# A helical minibinder against the ribosomal silencing factor RsfS

The surface covered by the binder on RsfS from Ignavibacteria consisted of a β-sheet face, the loops along its edge and a neighbouring helical segment. It mixed aromatic and aliphatic side chains with several acidic ones. An 85-residue minibinder lay across it, mainly through its second and third helices.

Target sequence: MDSKLFAEKIANLVFNKKGYDVKIIDLKNLASFADYFVICSADSDTQVKAIADEIDDKLRDEGIKCWHKEGYTALQWVLLDYVDVVVHVFRKEAREFYNLEKLWGDAPGWVVEDPALKKAEPQKEVKIKETSSTKTRTTTRRKSSKS

Starting binder sequence: MSKKEKILEKFFEKMDELLDQAKDPLFKRMLKVIFRTAFRKKLENKINDIEEEELLEKGKDVEKELKEIIDKINKKAKKKKKKKK

In silico complex, binder last:
């Protein structure tokens, strides 16, 4: 699998457990340890573990093994090593301190948006003819719930 | 032991010396995982395709990058200690 596509796949799994501020850092133009970092935030130790487990479990279901896992004892920063892509699941405060995205200062990066929220931004009036009457499936509430 | 394998072992010994300069214990542990696990695996996968000169040059580039990263986080650790005082 292409490592960029793999990094984006992992980034999207973060949202299944409500991780946020998901960013991919492209390290290929540096003398770097990996092709990409995937970095995300959580608000509790339990959520850090839930995000990390979701990624590990879903990829394992597809036959993709994690080479090394680190940080499960303290749950402030969990690292999942997939060789070409390294995943970092942070408590918000730990992420602010380490600020990995600035440590590799010149590396390009981009934010990955939650697909459920993406529809709420681009077009509020999807159907002009349908008027402003509330069709449940066209309201922003439905998009954020992702059901 | 091949010449490339000797180059790799000396390289990782040197990188261990650099990693010991990281003052933040969690950061040091995480860098050791990234460096010794992910990077080592990438090099092992390519070792037969990499010329000795290229391997030596990549080692210097990684050393420089690691040094810069350690310096940045050590500065942050200093600032955190000043803030507590």

All structures and outcomes described here were computed, and none was measured in an experiment. Each candidate was made from the current lead, the best design up to that point, and compared with it. Mutations always refer to the binder.

## 1. Thr37Tyr

Binder Thr37, in the second helix, rested against His68 on the target's sheet. The Thr37Tyr variant was predicted to bind more avidly than the starting design and became the current lead. Tyrosine kept the same partner, so the contacts alone did not explain the gain, although its ring may have covered the histidine better than the short threonine could.

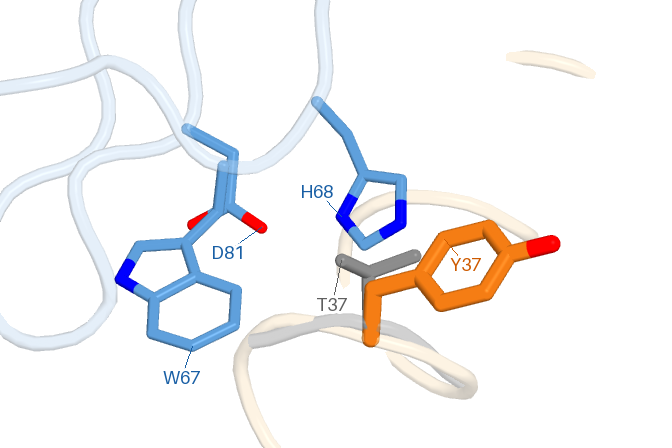
Thr37Tyr beside target Trp67, His68 and Asp81, with the old side chain in gray, the new one in orange and target residues in blue. Dashes in these pictures mark polar contacts in a single prediction; a bond that most other predictions lack is treated as absent in the text.

## 2. Tyr37Asp

The newly installed Tyr37 lay against target His68. When Tyr37Asp was introduced, the modelled complex was weaker, and tyrosine was retained. Aspartate made no lasting contact with the target. It was probably too short and polar to cover the histidine, and its charge may have been unwelcome near target Asp81.

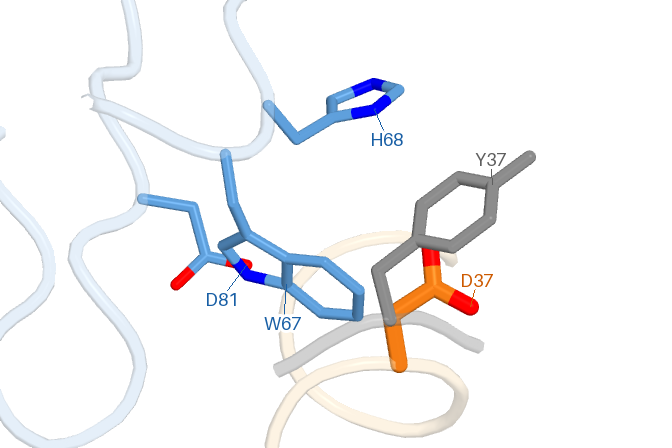
Tyr37Asp with target Trp67, His68 and Asp81.

## 3. Met30Trp and Ile69Met

Binder Met30 touched target Glu70, Trp77 and Leu79, while Ile69, in the third helix, met target Leu103 and Trp104. According to the model, the two mutations together lowered affinity sharply, and neither was kept.

Trp30 reached target Phe37, Trp77, Leu79, Leu100 and Trp104 and hydrogen-bonded to His88. Met69 exchanged target Leu103 for Phe33, and binder Phe27 also lost Leu103. The bulky indole may have displaced its neighbours, but the effects of the two mutations could not be separated.

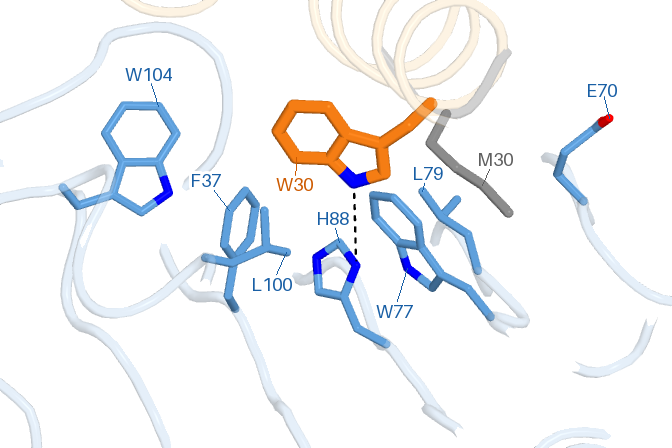
Met30Trp among target Phe37, Glu70, Trp77, Leu79, His88, Leu100 and Trp104.

## 4. Glu65Asp

Binder Glu65, in the third helix, only grazed target Leu30, Ala31, Phe33 and Trp104. Glu65Asp was predicted to give a looser binder than the current lead and was set aside. Aspartate brushed target Ala31 alone. Since the charge was unchanged, the cost probably came from shorter reach or from aspartate's poorer fit to a helix.

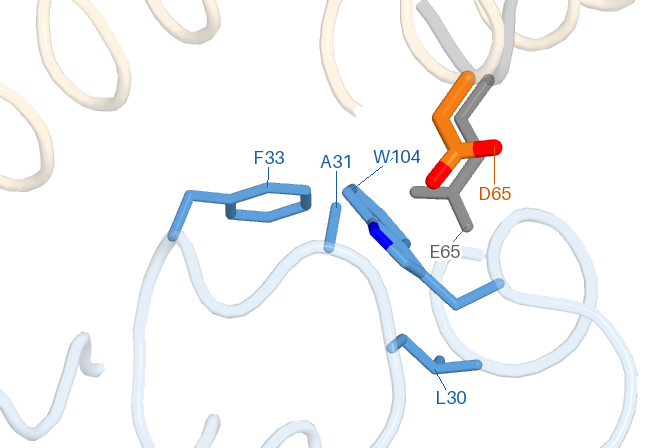
Glu65Asp with target Leu30, Ala31, Phe33 and Trp104.

## 5. Asp24Val

Binder Asp24, in the loop before the second helix, touched target Tyr98 and hydrogen-bonded to it. The computed affinity of the Asp24Val variant fell below that of the current lead, so aspartate stayed. Valine contacted both Phe97 and Tyr98 of the target, but its hydrocarbon side chain could not accept a hydrogen bond. The extra nonpolar contact apparently did not repay that loss.

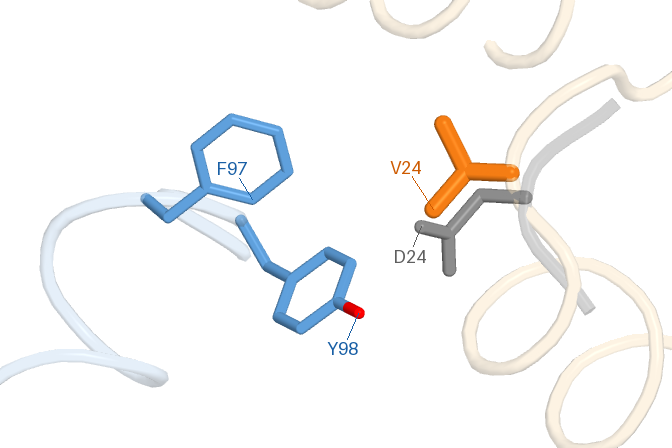
Asp24Val beside target Phe97 and Tyr98.

## 6. Ala38Lys and Ile69Leu

Binder Ala38 sat in light contact with target Asp81, Val83 and Val86, and Ile69 leaned on target Leu103 and Trp104. The predicted change in binding was a large decrease, and the pair was discarded.

Lys38 formed a salt bridge with target Asp81, hydrogen-bonded to the Val83 backbone and touched Phe33. However, Leu69 lost target Trp104, and binder Lys41 and Lys42 lost target Val83 and Ala34, respectively. Crowding by the long lysine was plausible, though either mutation could have been responsible.

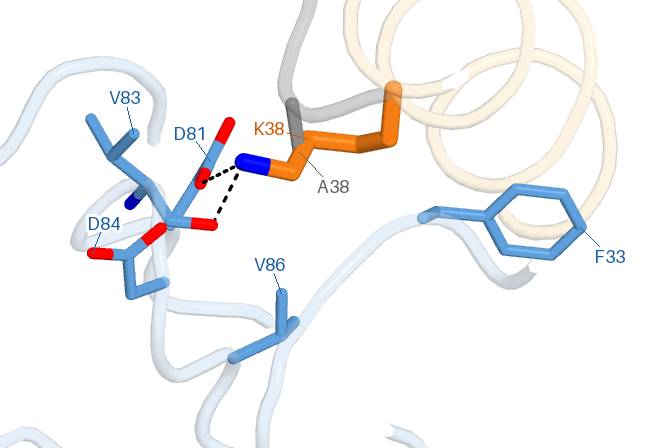
Ala38Lys with target Phe33, Asp81, Val83, Asp84 and Val86.

## 7. Asp24Tyr and Lys80Arg

Binder Asp24 held its hydrogen bond to target Tyr98, while Lys80, late in the third helix, skimmed target Phe97. The double variant was expected to bind less avidly than the current lead and was not kept. Tyr24 touched target Phe97 instead of Tyr98, and Arg80 found no stable partner. As with valine, the missing hydrogen bond offered a likely explanation, although Arg80 may have contributed.

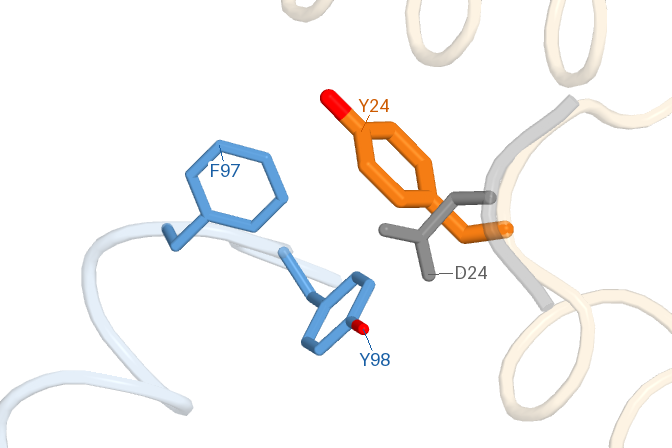
Asp24Tyr beside target Phe97 and Tyr98.

## 8. Val33Tyr and Lys42Arg

Binder Val33 lay against target Glu70 and Leu79. Binder Lys42 touched target Ala34 and formed a salt bridge with Asp35. With both mutations introduced, the predicted complex was weaker, and the current lead stood.

Tyr33 hydrogen-bonded to target Asp81, and Arg42 paired with both Asp35 and Asp84. Yet the binder shifted, separating its Phe27, Phe35 and Tyr37 from target Leu103, Phe33 and His68, respectively. The new polar bonds seemed to come at the expense of aromatic packing.

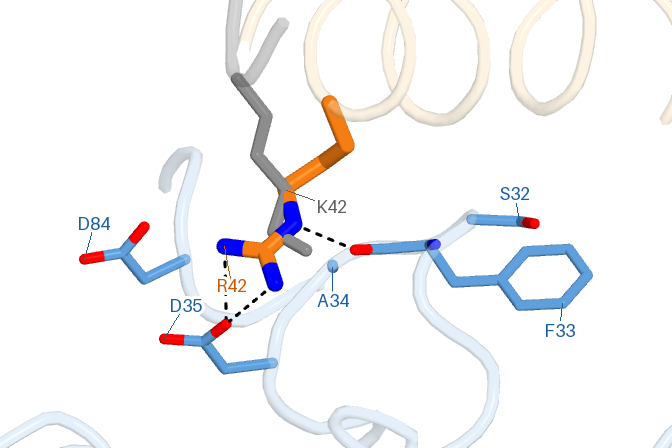
Lys42Arg with target Ser32, Phe33, Ala34, Asp35 and Asp84.

## 9. Lys42Met

Binder Lys42, with its contact to target Ala34 and salt bridge to Asp35, was next changed alone. In the model, Lys42Met greatly reduced affinity, and lysine was retained. Methionine merely brushed target Ser32. Because it resembles lysine in length but carries no charge, the result suggested that a cation was important beside these acidic target loops.

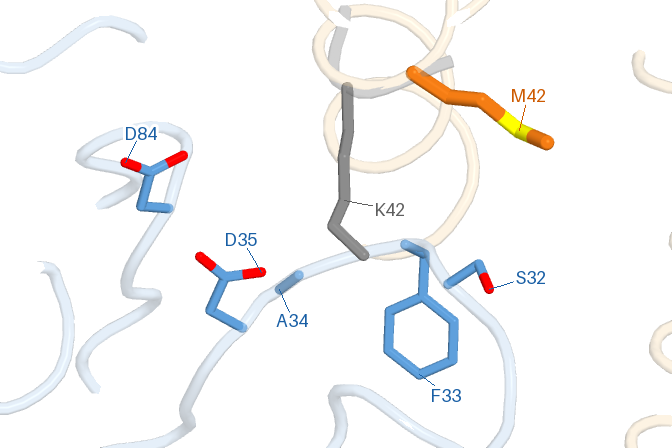
Lys42Met with target Ser32, Phe33, Ala34, Asp35 and Asp84.

## 10. Leu26Phe and Arg29Glu

Early in the second helix, binder Leu26 contacted target Trp77 and Tyr98, and Arg29 formed a salt bridge with target Glu70. Together the mutations were predicted to make a looser binder, and both were dropped.

Phe26 added target Phe90 to its partners, but Glu29 placed a negative charge close to target Glu70. Binder Asp24 also lost its hold on target Tyr98. Charge repulsion, displacement by the larger ring, or both could have caused the decline.

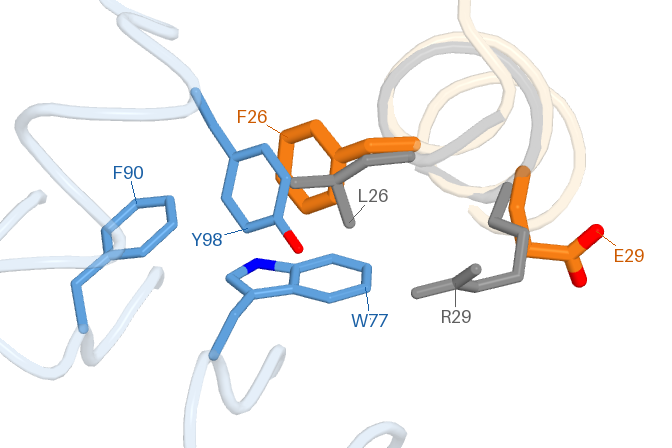
Leu26Phe and Arg29Glu, with the old binder laid onto the new pose and target Trp77, Phe90 and Tyr98 drawn.

## 11. Phe35Tyr

Binder Phe35 rested on the target's loop residue Phe33. The predicted affinity of the Phe35Tyr variant stayed about level with that of the current lead, which remained in place. Tyrosine preserved the contact with target Phe33, suggesting that the ring did the work and the hydroxyl made little difference.

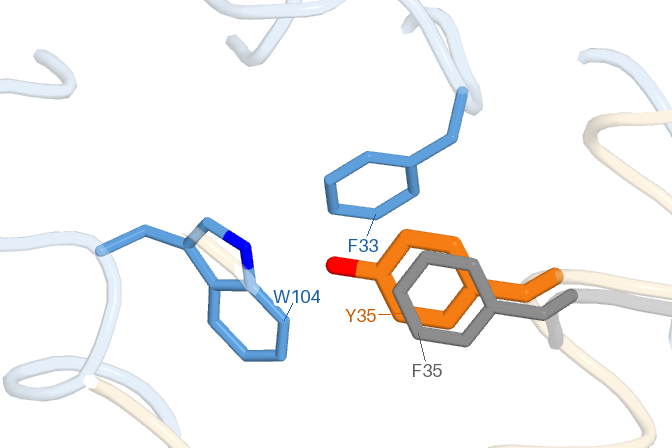
Phe35Tyr with target Phe33 and Trp104.

## 12. Glu65Pro

Binder Glu65 still lightly touched target Leu30, Ala31, Phe33 and Trp104. The computed effect of Glu65Pro was a decrease in binding, so glutamate stayed. Proline grazed only target Leu103, and although contacts appeared elsewhere, binder Phe27, Phe35 and Val62 each lost one. Proline lacks the backbone NH that a helix needs and may have distorted the third helix.

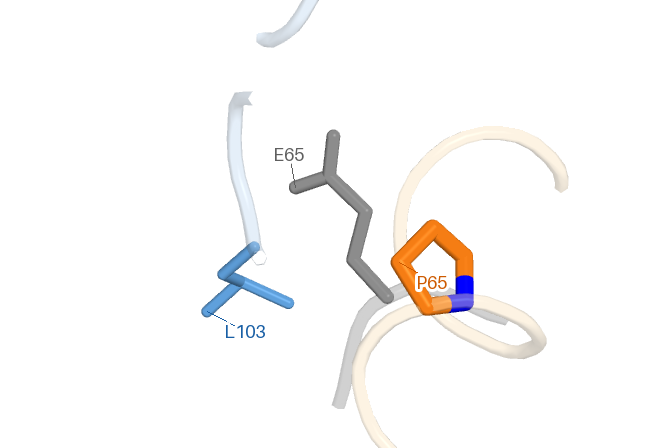
Glu65Pro near target Leu103, with the old binder laid onto the new pose.

## 13. Leu26Gly and Ile34Leu

Binder Leu26 lay against target Trp77 and Tyr98, and Ile34 against target Phe33 and Leu79. This variant was predicted to bind far more avidly than the current lead and replaced it, carrying both mutations forward with Tyr37.

Gly26 scarcely met its former partners, whereas Leu34 contacted target Phe33, Phe37, Val86 and Trp104. Binder Met30 now reached target His88, Leu100 and Trp104. The gain came even though binder Arg29 lost its salt bridge and Phe27 lost target Trp77 and Leu103. Less bulk at 26 and a different branch point at 34 may have let the helix settle into the hydrophobic patch, but neither mutation was tested alone.

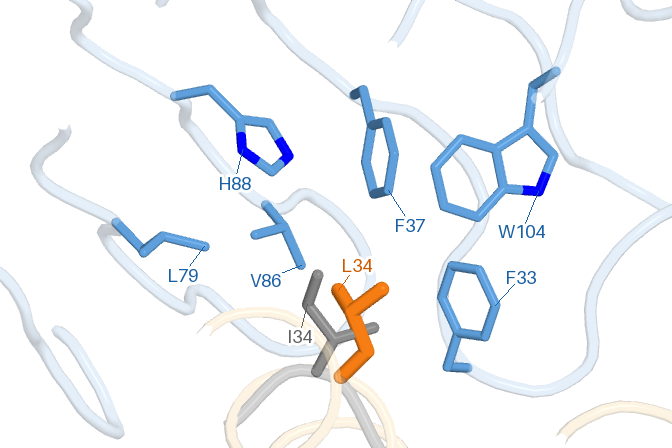
Ile34Leu among target Phe33, Phe37, Leu79, Val86, His88 and Trp104.

## 14. Met30Leu

In the new lead, binder Met30 contacted target Trp77, Leu79, His88, Leu100 and Trp104. When Met30Leu was introduced, the modelled complex was about as tight as before, and methionine was kept. Leucine retained only the target tryptophans, so a medium-sized hydrophobic side chain reaching those rings appeared sufficient.

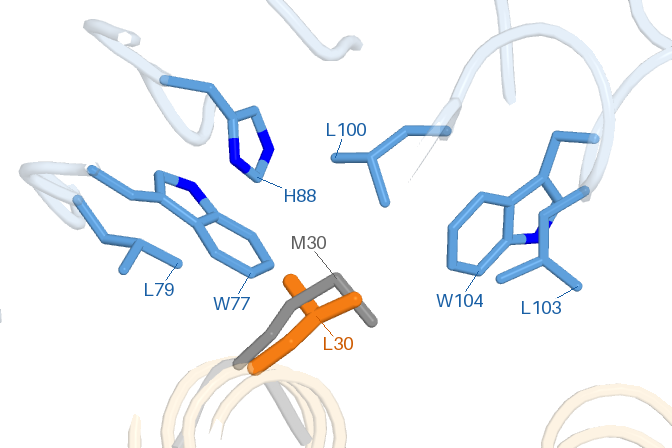
Met30Leu among target Trp77, Leu79, His88, Leu100, Leu103 and Trp104.

## 15. Phe27Gln

Binder Phe27 lay against target Tyr98. The model indicated that Phe27Gln lowered affinity severely, and it was rejected. The variant could not be placed reliably on the target, so its contacts could not be interpreted. The phenyl ring may have anchored this end of the interface, supported the binder's own fold, or both.

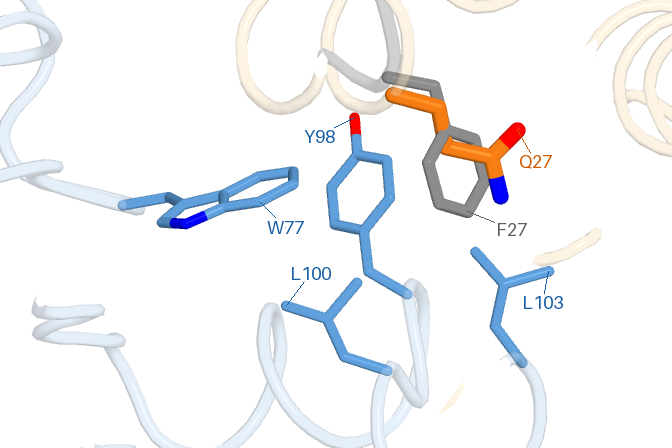
Phe27Gln laid onto the earlier design's pose, with target Trp77, Tyr98, Leu100 and Leu103.

## 16. Gly26Pro and Arg29Thr

Binder Gly26 lay in slight contact with target Trp77 and Tyr98, and Arg29 rested against target Glu70. The two mutations were expected to make a much looser binder and were not adopted.

Both new residues kept the old partners, but binder Met30 withdrew from target His88, Leu100 and Trp104, and Leu34 touched target Leu79. This resembled the packing before candidate 13. Rigid proline or β-branched threonine may have changed how the helix sat.

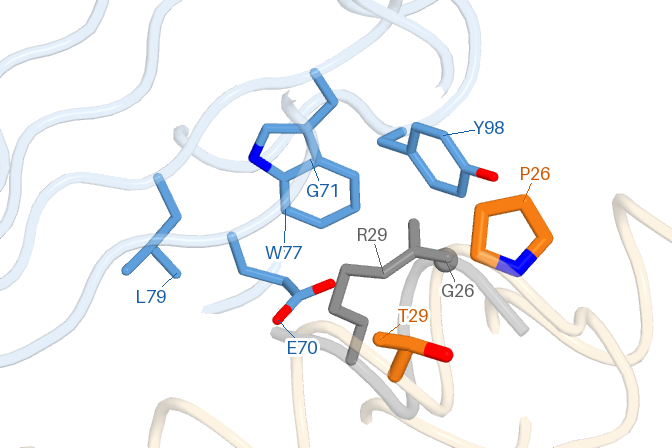
Gly26Pro and Arg29Thr with target Glu70, Gly71, Trp77, Leu79 and Tyr98.

## 17. Val33Ala and Ala38Lys

Binder Val33 contacted target Glu70, Leu79 and Asp81, while the backbone of Ala38 hydrogen-bonded to target Asp81. The variant's predicted affinity sank far below that of the current lead, which was retained.

Ala33 kept only target Leu79. Lys38 again paired with target Asp81 and bonded to the backbone of Phe33 and Val83. Meanwhile, binder Leu34 lost target Trp104, and Tyr37 lost a backbone hydrogen bond to target Trp67. Reduced packing at 33 and crowding at 38 were both possible causes.

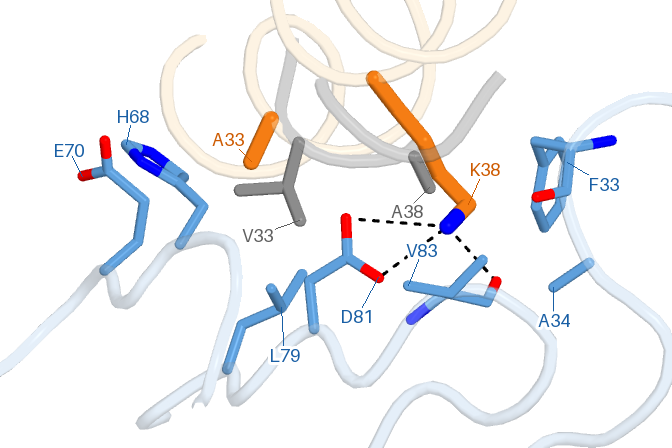
Val33Ala and Ala38Lys with target Phe33, Ala34, His68, Glu70, Leu79, Asp81 and Val83.

## 18. Ala38Lys and Ala77Leu

Binder Ala38 made its backbone hydrogen bond to target Asp81, whereas Ala77, in the third helix, had no regular partner on the target. The predicted change was a large loss of binding, and the pair was discarded.

Leu77 reached target Phe97 and Lys38 paired with target Asp81, but binder Met30 lost target Trp104 and Tyr37 again lost its bond to target Trp67. Lys38 was never tested alone, yet every candidate carrying it fared much worse in the model, suggesting too little room there for lysine.

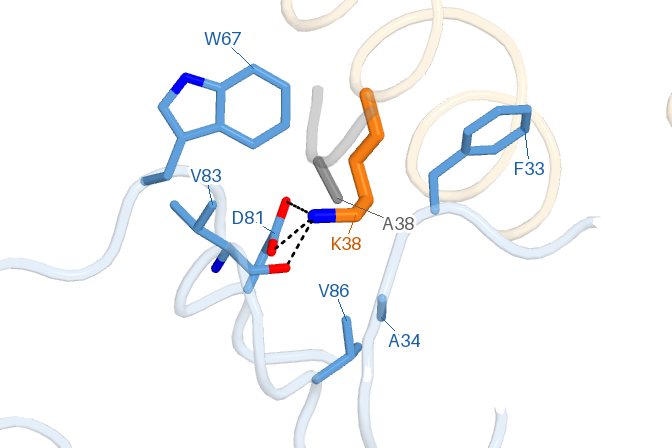
Ala38Lys with target Phe33, Ala34, Trp67, Asp81, Val83 and Val86.

## The final design and what RsfS favored

The best design was candidate 13, carrying Leu26Gly, Ile34Leu and Thr37Tyr. Its interface was modelled with confidence, and it was predicted to bind far better than the start.

Final binder sequence: MSKKEKILEKFFEKMDELLDQAKDPGFKRMLKVLFRYAFRKKLENKINDIEEEELLEKGKDVEKELKEIIDKINKKAKKKKKKKK

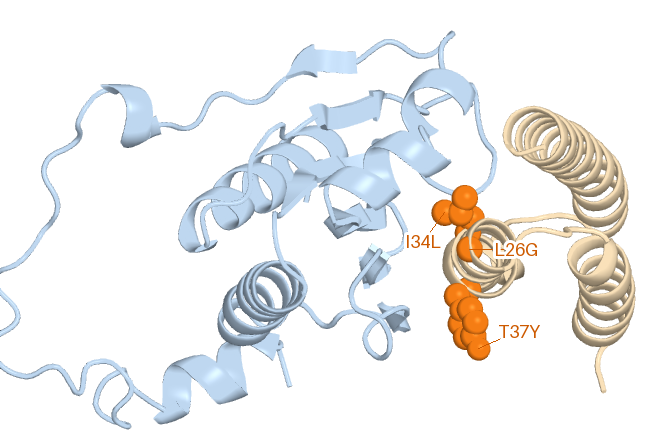
The whole final complex, with the target in pale blue, the binder in pale orange and side chains that differ from the start as orange spheres.

The predictions favored a hydrophobic core supplied by the binder's second helix. It comprised phenylalanine at 27 against target Tyr98, methionine or leucine at 30 against target Trp77 and Trp104, and leucine at 34, introduced with glycine at 26, against target Phe33, Phe37, Val86 and Trp104. Aromatic rings suited the flanks, with phenylalanine or tyrosine at 35 on target Phe33 and tyrosine at 37 on target His68.

Around this core, the predictions favored aspartate at 24 to hydrogen-bond with target Tyr98, lysine at 42 for target Asp35 and Asp84, and a small alanine at 38. Glutamate was preferred at 65, where in the final model it hydrogen-bonded to target Ser32.

The predictions disfavored removing the charge at 42 or the ring at 27, placing aspartate at 37, and shortening 65 or making it proline. Less certainly, because the mutations came in pairs, they argued against proline at 26, an acid at 29 and bulkier residues at 30, 33 or 38. Several such candidates gained contacts locally while losing them elsewhere, so a new bond counted for little if it disturbed the surrounding fit.